Designing a nanobody against a Dps-family protein

The target is a DNA-binding ferritin-like protein of the Dps family from Actinoplanes xinjiangensis, or possibly one domain of it. The site is mostly helical, with greasy leucines and phenylalanines among charged residues.

Target sequence: MGIRDIIEGKKQWRAHVARVKALPPDYRIVYQEMQKYLFKVGPTDLYDGRLLTGIVDFFEEGAAAGKNVLELIGSDVASFCDGLIKDSPTHRL

Starting nanobody: QVQLQESGGGLVQAGDSLRLSCAASGRLLSLYTMGWFRQAPGKEREFVAGISRNGGTTHYADFVKGRFTISRDNVKNTVYLQMNSLKPEDTAVYYCAADLSKTLSTLPESYDYWGQGTQVTVSS

Backbone model:
């Protein structure tokens, strides 16, 4: 991994953080809890941005549709996250 | 936005089986509750089957009577409808649909995204 790849990774992460900060407050709080949980218990190779970016995409769609974040995911953040990673190959075989 | 594309429809004889596929681009289907609907000519779109985002809960319309099975493969980003023991009454355009809400719904208006549909024709 070259210095350019490290710099590009930081740019992508900053853009992701900006998207999260732009979410409505209730969505942002829930996203932060999900991210904390997923970093603790999830497979590391699924966090190359695709799962986390997919969640922000989903939250932006829900917010644009005028839905409450709990309508999207329910009241149990861990249960929602466990469902997302349940079938993930932990290619740490 | 989610772009859904159905495939696997065709012309078959009564008693035959078909497997419909619904593939997505642009979004992770694992985040969505998914459903299959169908619409025969001159009729309203009706619910066929639904599946929760983690695959743990499924629901079927009464007319299915164990003949169809909904499933999902979140790694392949695809939802399936296995249709067995097909009858002429099953002739319709079949639509895949995605719902932002966590709760399975049988109502078409609850679904936020729709595929183009795939024709299934069952001859006697």
């Amino acid at each position: 991994m070259g210095i350019r790849d490290i710099i590009e990774g930081k740019k992508q992460w900053r853009a992701h953080v900006a998207r999260v900060k732009a979410l409505p407050p209730d969505y942002r709080i829930v996203y932060q809890e999900m991210q904390k949980y997923l970093f603790k218990v999830g497979p590391t190779d699924l966090y190359d941005g695709r799962l986390l970016t997919g969640i922000v995409d989903f939250f932006e769609e829900g917010a644009a549709a005028g839905k409450n974040v709990l309508e999207l995911i329910g009241s149990d953040v861990a249960s929602f996250c466990d469902g997302l990673i349940k079938d993930s190959p932990t290619h740490r075989l | 936005q989610v772009q859904l594309q159905e495939s696997g429809g065709g012309l078959v004889q009564a008693g035959d089986s078909l497997r419909l596929s619904c593939a997505a681009s642009g979004r992770l289907l694992s985040l969505y509750t998914m459903g299959w609907f169908r619409q025969a000519p001159g009729k309203e779109r009706e619910f066929v089957a639904g599946i929760s985002r983690n695959g743990g809960t499924t629901h079927y319309a009464d007319f299915v009577k164990g003949r169809f099975t909904i499933s999902r493969d979140n790694v392949k980003n695809t939802v399936y409808l296995q249709m067995n023991s097909l009858k002429p009454e099953d002739t319709a355009v079949y639509y895949c649909a995605a719902d932002l809400s966590k709760t399975l719904s049988t109502l078409p208006e609850s679904y936020d995204y729709w595929g183009q549909g795939t024709q299934v024709t069952v001859s006697s």

All structures and binding changes here are computed from predicted interfaces, not measured. Residues are numbered sequentially along each chain, without an antibody numbering scheme.

The nanobody initially meets the site with all three binding loops: CDR1 (R27, L28, L31, Y32), CDR2 (R53, N54) and CDR3 (L100, K102, Y113). Each candidate is made from, and compared with, the best design so far, called the parent.

The first candidate changes R to Y at position 27 and R to I at position 53. The predicted outcome is a large loss of binding. In the parent, R27 forms salt bridges with target D57 and E61, while R53 lies against target F80 and hydrogen-bonds to the L72 backbone. The candidate cannot be placed reliably, and losing either arginine could be responsible.

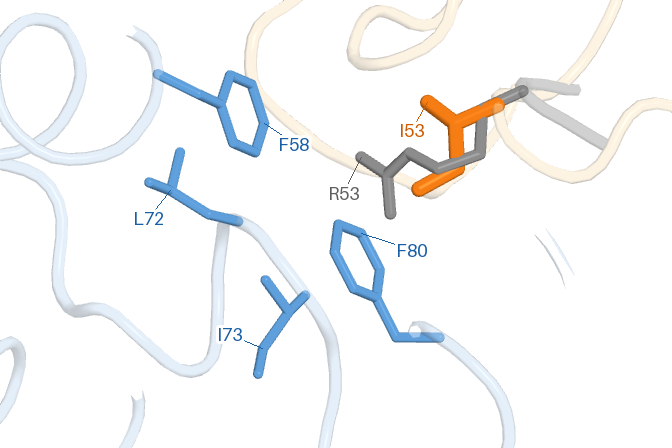
R to I at position 53 near target F58, L72 and F80, with the old side chain gray, the new one orange and target residues blue. Here and below, any dashes link polar atoms that lie close in one sampled model; the discussion ignores those that don't recur across predictions.

With G to L at position 26 and N to G at position 54, the binder is predicted to roughly match the parent. Position 26 gives up a faint contact with target D57. Position 54 loses its contact with target G83 and backbone hydrogen bond to K86, and only grazes D87. Binder R27 and Y32 lose their bonds to target E61, though R27 gains packing on target T53 and G54, which may compensate. The parent stays.

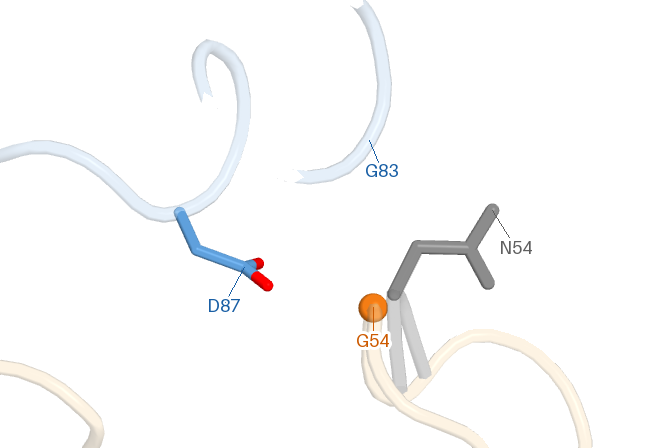
N to G at position 54, with target G83 and D87.

For L to I at position 28 and L to Y at position 100, the bottom line is much poorer predicted binding. The parent's L28 rests on target L51, and its L100 on target F58, E61 and K67. Branching near the backbone or a bulky ring could upset these fits, but there is no trustworthy pose to tell us which.

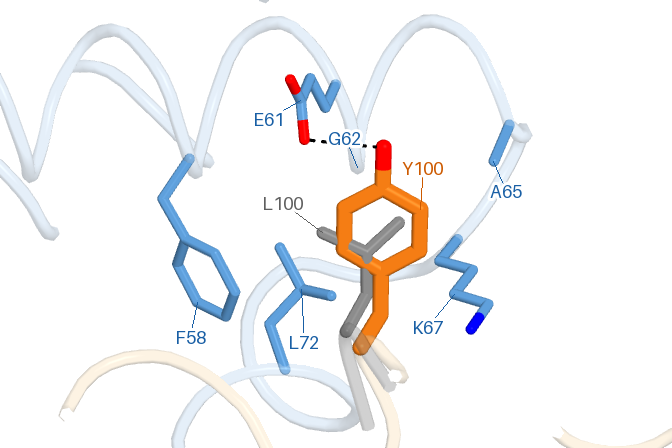
L to Y at position 100, with target F58, E61 and K67.

Next come R to L at position 53, N to Y at position 54 and S to Y at position 101. Our model suggests that they greatly hinder recognition, and it finds no dependable placement. Leucine cannot make arginine's side-chain hydrogen bonds, and tyrosines may crowd both position 54 and position 101, where serine just brushes target E71 and L72.

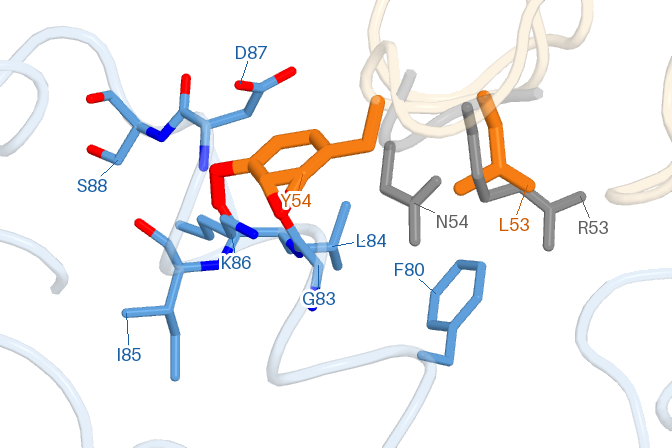
N to Y at position 54 and R to L at position 53, with target F80, G83 and K86.

The predicted outcome of L to P at position 28, S to A at position 30 and N to D at position 54 is a large loss of binding. The pose becomes uncertain. Proline is a plausible culprit, since it restricts the backbone where leucine meets target L51, but the other replacements, near target L84 and K86, are not tested separately.

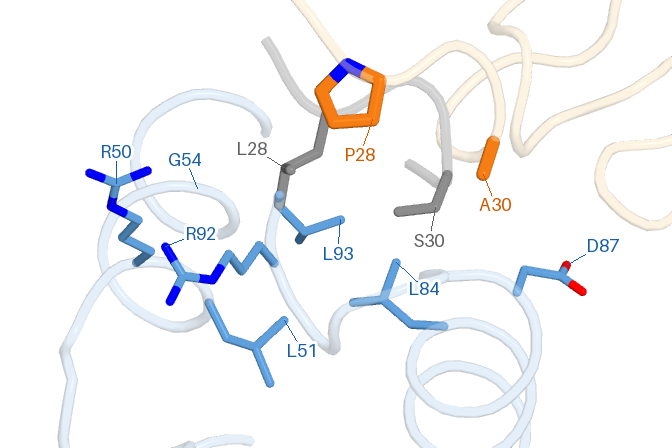
L to P at position 28 and S to A at position 30, with target L51 and L84.

The binder with S to G at position 30 and K to A at position 102 is predicted to outbind the parent, and takes its place. Position 30 still skims target L84. A102 keeps the backbone-to-backbone hydrogen bond with target E71, which needs no long side chain, but drops the contact with target G74. Binder L31 also leaves target I55. These contacts do not explain the gain, and neither replacement can claim it alone.

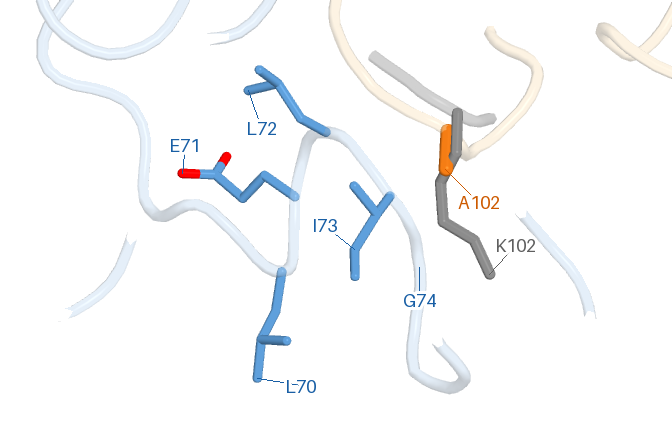
K to A at position 102, with target E71 and G74.

With L to I at position 31 and Y to R at position 32, the bottom line is far poorer predicted binding and no reliable pose. L31 had nestled among target G54, F58, F80 and L84, while Y32 lay against F58 and hydrogen-bonded to E61. Isoleucine is as greasy as leucine but differently shaped, and arginine lacks the aromatic ring, so either might spoil the fit.

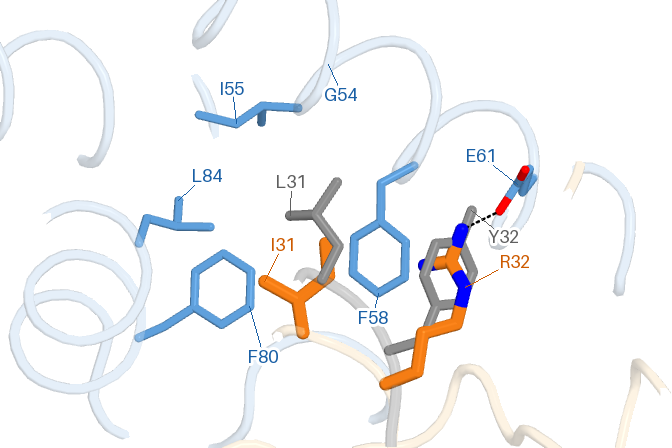
L to I at position 31 and Y to R at position 32, with target F58, E61, F80 and L84.

Our model suggests that L to S at position 107 leaves recognition essentially unchanged. Neither side chain keeps a contact with the target, which probably explains the tolerance. The parent stays.

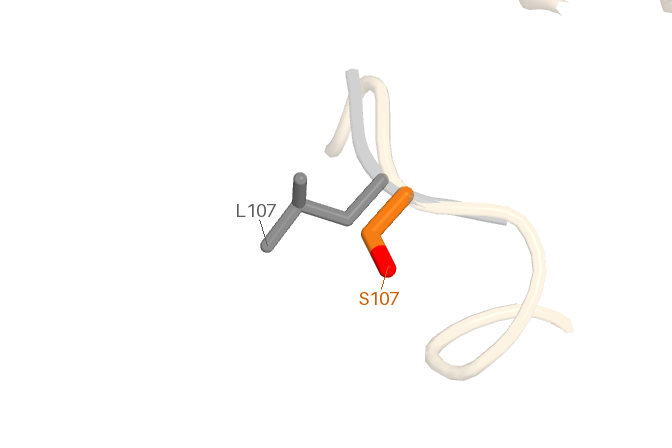
L to S at position 107, with no target residue near enough to draw.

Now take L to M at position 28, N to D at position 54 and L to S at position 107. The predicted outcome is a gain in binding, and all three are carried forward. M28 still meets target L51, D54 keeps the backbone hydrogen bond to target K86, and S107 stays clear. Flexible methionine may settle better, or aspartate may suit the nearby lysine's charge. Since the serine was neutral alone, these two are the likelier contributors, though the contacts cannot separate them. The earlier loss involving aspartate 54 evidently depended on its context.

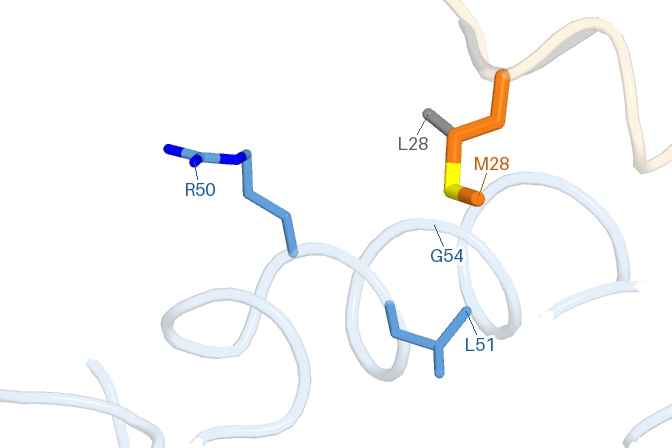
L to M at position 28, with target R50, L51 and G54.

The binder with D to S at position 99 is predicted to outbind the parent and becomes the new one. Neither residue has a lasting target contact, so the cause is presumably indirect. Removing a negative charge near an acidic site, or altering the shape of CDR3, might help.

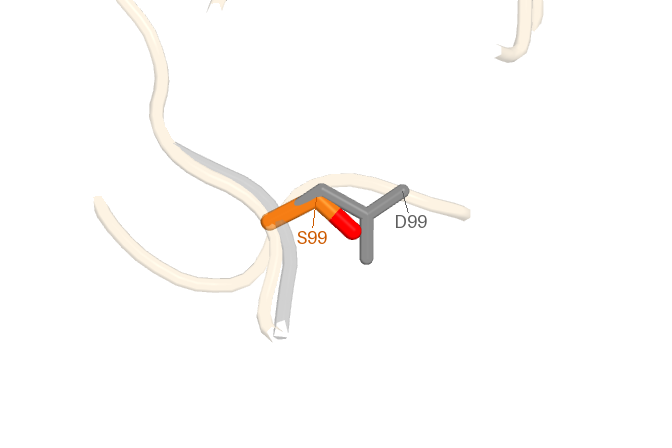
D to S at position 99, with no target residue near enough to draw.

For D to W at position 54, the bottom line is poorer predicted binding. Tryptophan spreads across target F80, G83, L84 and D87, but the backbone hydrogen bond to K86 disappears. Glycine also lost that bond without evident cost, so bulk or the loss of aspartate's charge may matter more. A broader contact need not be a better one.

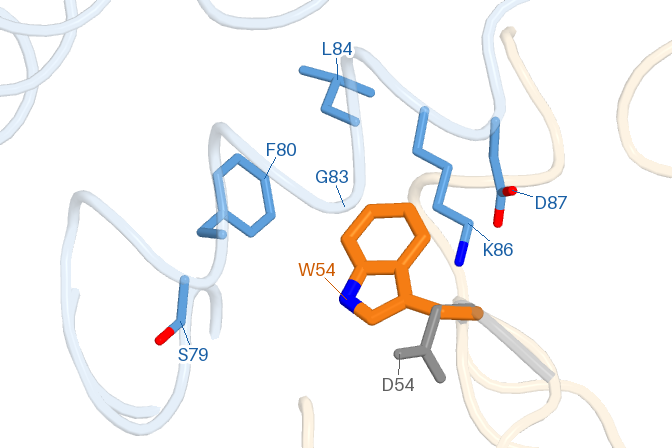
D to W at position 54, with target F80, G83, L84 and D87.

Our model suggests that Y to V at position 32 severely hinders recognition. Valine keeps neither the packing against target F58 nor the hydrogen bond to E61. Binder R27 also loses its salt bridge to E61, and binder M28 shifts from target L51 to F58. The tyrosine appears to hold much of CDR1 in position.

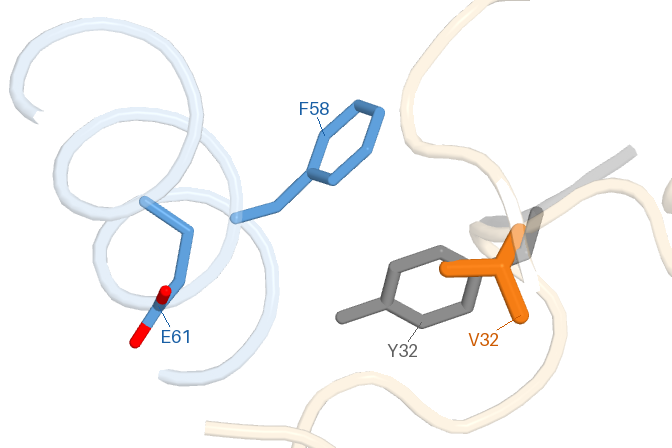
Y to V at position 32, with target F58 and E61.

The next candidate has R to K at position 27, A to I at position 102 and Y to R at position 113. The predicted outcome is a loss of binding. K27 forms its salt bridge with target D57 instead of E61, and R113 turns a hydrogen bond to E61 into a salt bridge. I102 keeps its backbone bond and adds contact with target I73 and G74. These pairings look reasonable and do not reveal which replacement costs most.

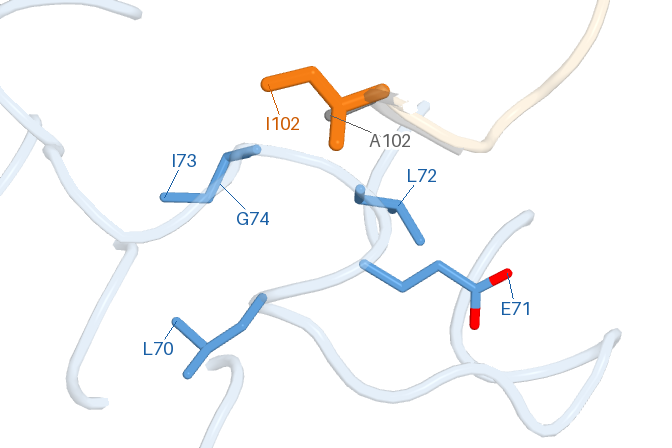
A to I at position 102, with target E71, I73 and G74.

The binder with M to L at position 28, S to R at position 101 and A to I at position 102 is predicted to underperform the parent. L28 still meets target L51, and I102 again reaches target I73 and G74. R101, however, trades a slight touch on target E71 for a positive charge beside target K67, where repulsion is plausible. The binder's framework residue N74 also loses its packing and hydrogen bond with target D87.

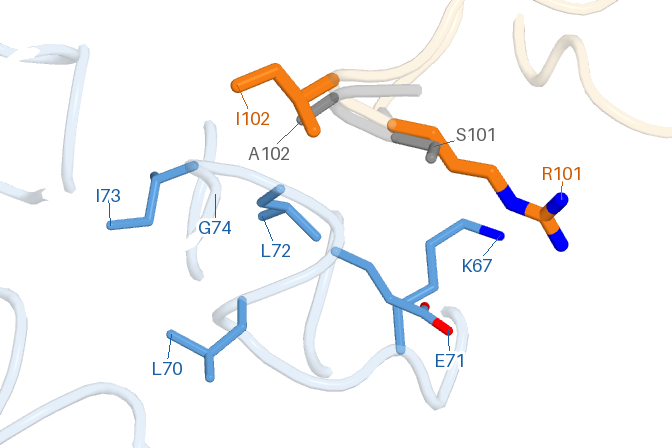
A to I at position 102 and S to R at position 101, with target K67, E71 and I73.

For L to F at position 100, D to R at position 112 and Y to E at position 113, the bottom line is much poorer predicted binding. No credible pose emerges, but the old contacts suggest hazards. Arginine brings positive charge near target K67, glutamate puts negative charge where tyrosine bonded to target E61, and phenylalanine enlarges the side chain against target F58.

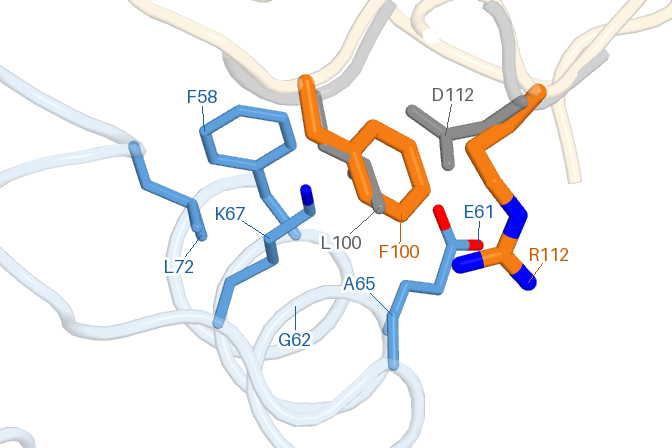
L to F at position 100 and D to R at position 112, with target F58, E61 and K67.

Our model suggests that L to Y at position 100, on its own, strongly hinders recognition. Tyrosine retains contact with target F58, E61 and K67 and adds A65 and L72, while binder Q1 gains a backbone hydrogen bond to E61. The added contacts do not explain the loss, but a ring may fit poorly here, consistent with both earlier aromatic candidates at this position.

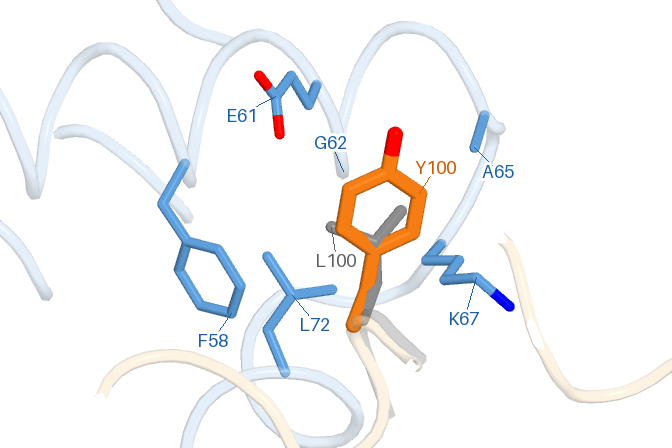
L to Y at position 100, with target F58, E61, A65, K67 and L72.

The best design is therefore the parent established by D to S at position 99, which also carries M28, G30, D54, A102 and S107. It is predicted to bind far better than the start, with a confidently modelled interface.

Final nanobody: QVQLQESGGGLVQAGDSLRLSCAASGRMLGLYTMGWFRQAPGKEREFVAGISRDGGTTHYADFVKGRFTISRDNVKNTVYLQMNSLKPEDTAVYYCAASLSATLSTSPESYDYWGQGTQVTVSS

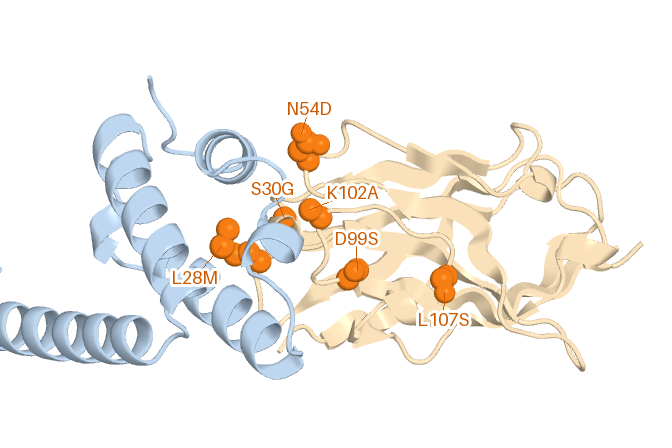
The final complex, with the target pale blue, the binder pale orange and side chains differing from the start as orange spheres.

For this target, the predictions favor covering the greasy surface of L51, F58, F80 and L84 with binder M28, L31, Y32 and L100. Single replacements give the clearest support for tyrosine at 32 and leucine at 100. Target E61 is well served by a salt bridge from binder R27 and hydrogen bonds from Y32 and Y113. Binder R53 holds the target's L72 backbone and F80, and binder N74 bonds to target D87, though these roles are not isolated.

At binder positions 54 and 102, which bond through the backbone to target K86 and E71, the predictions favor compact aspartate and alanine, along with serine at 99. They argue against rings at 54 and 100, valine at 32 and, more tentatively, proline at 28 or like charges facing target K67 and E61.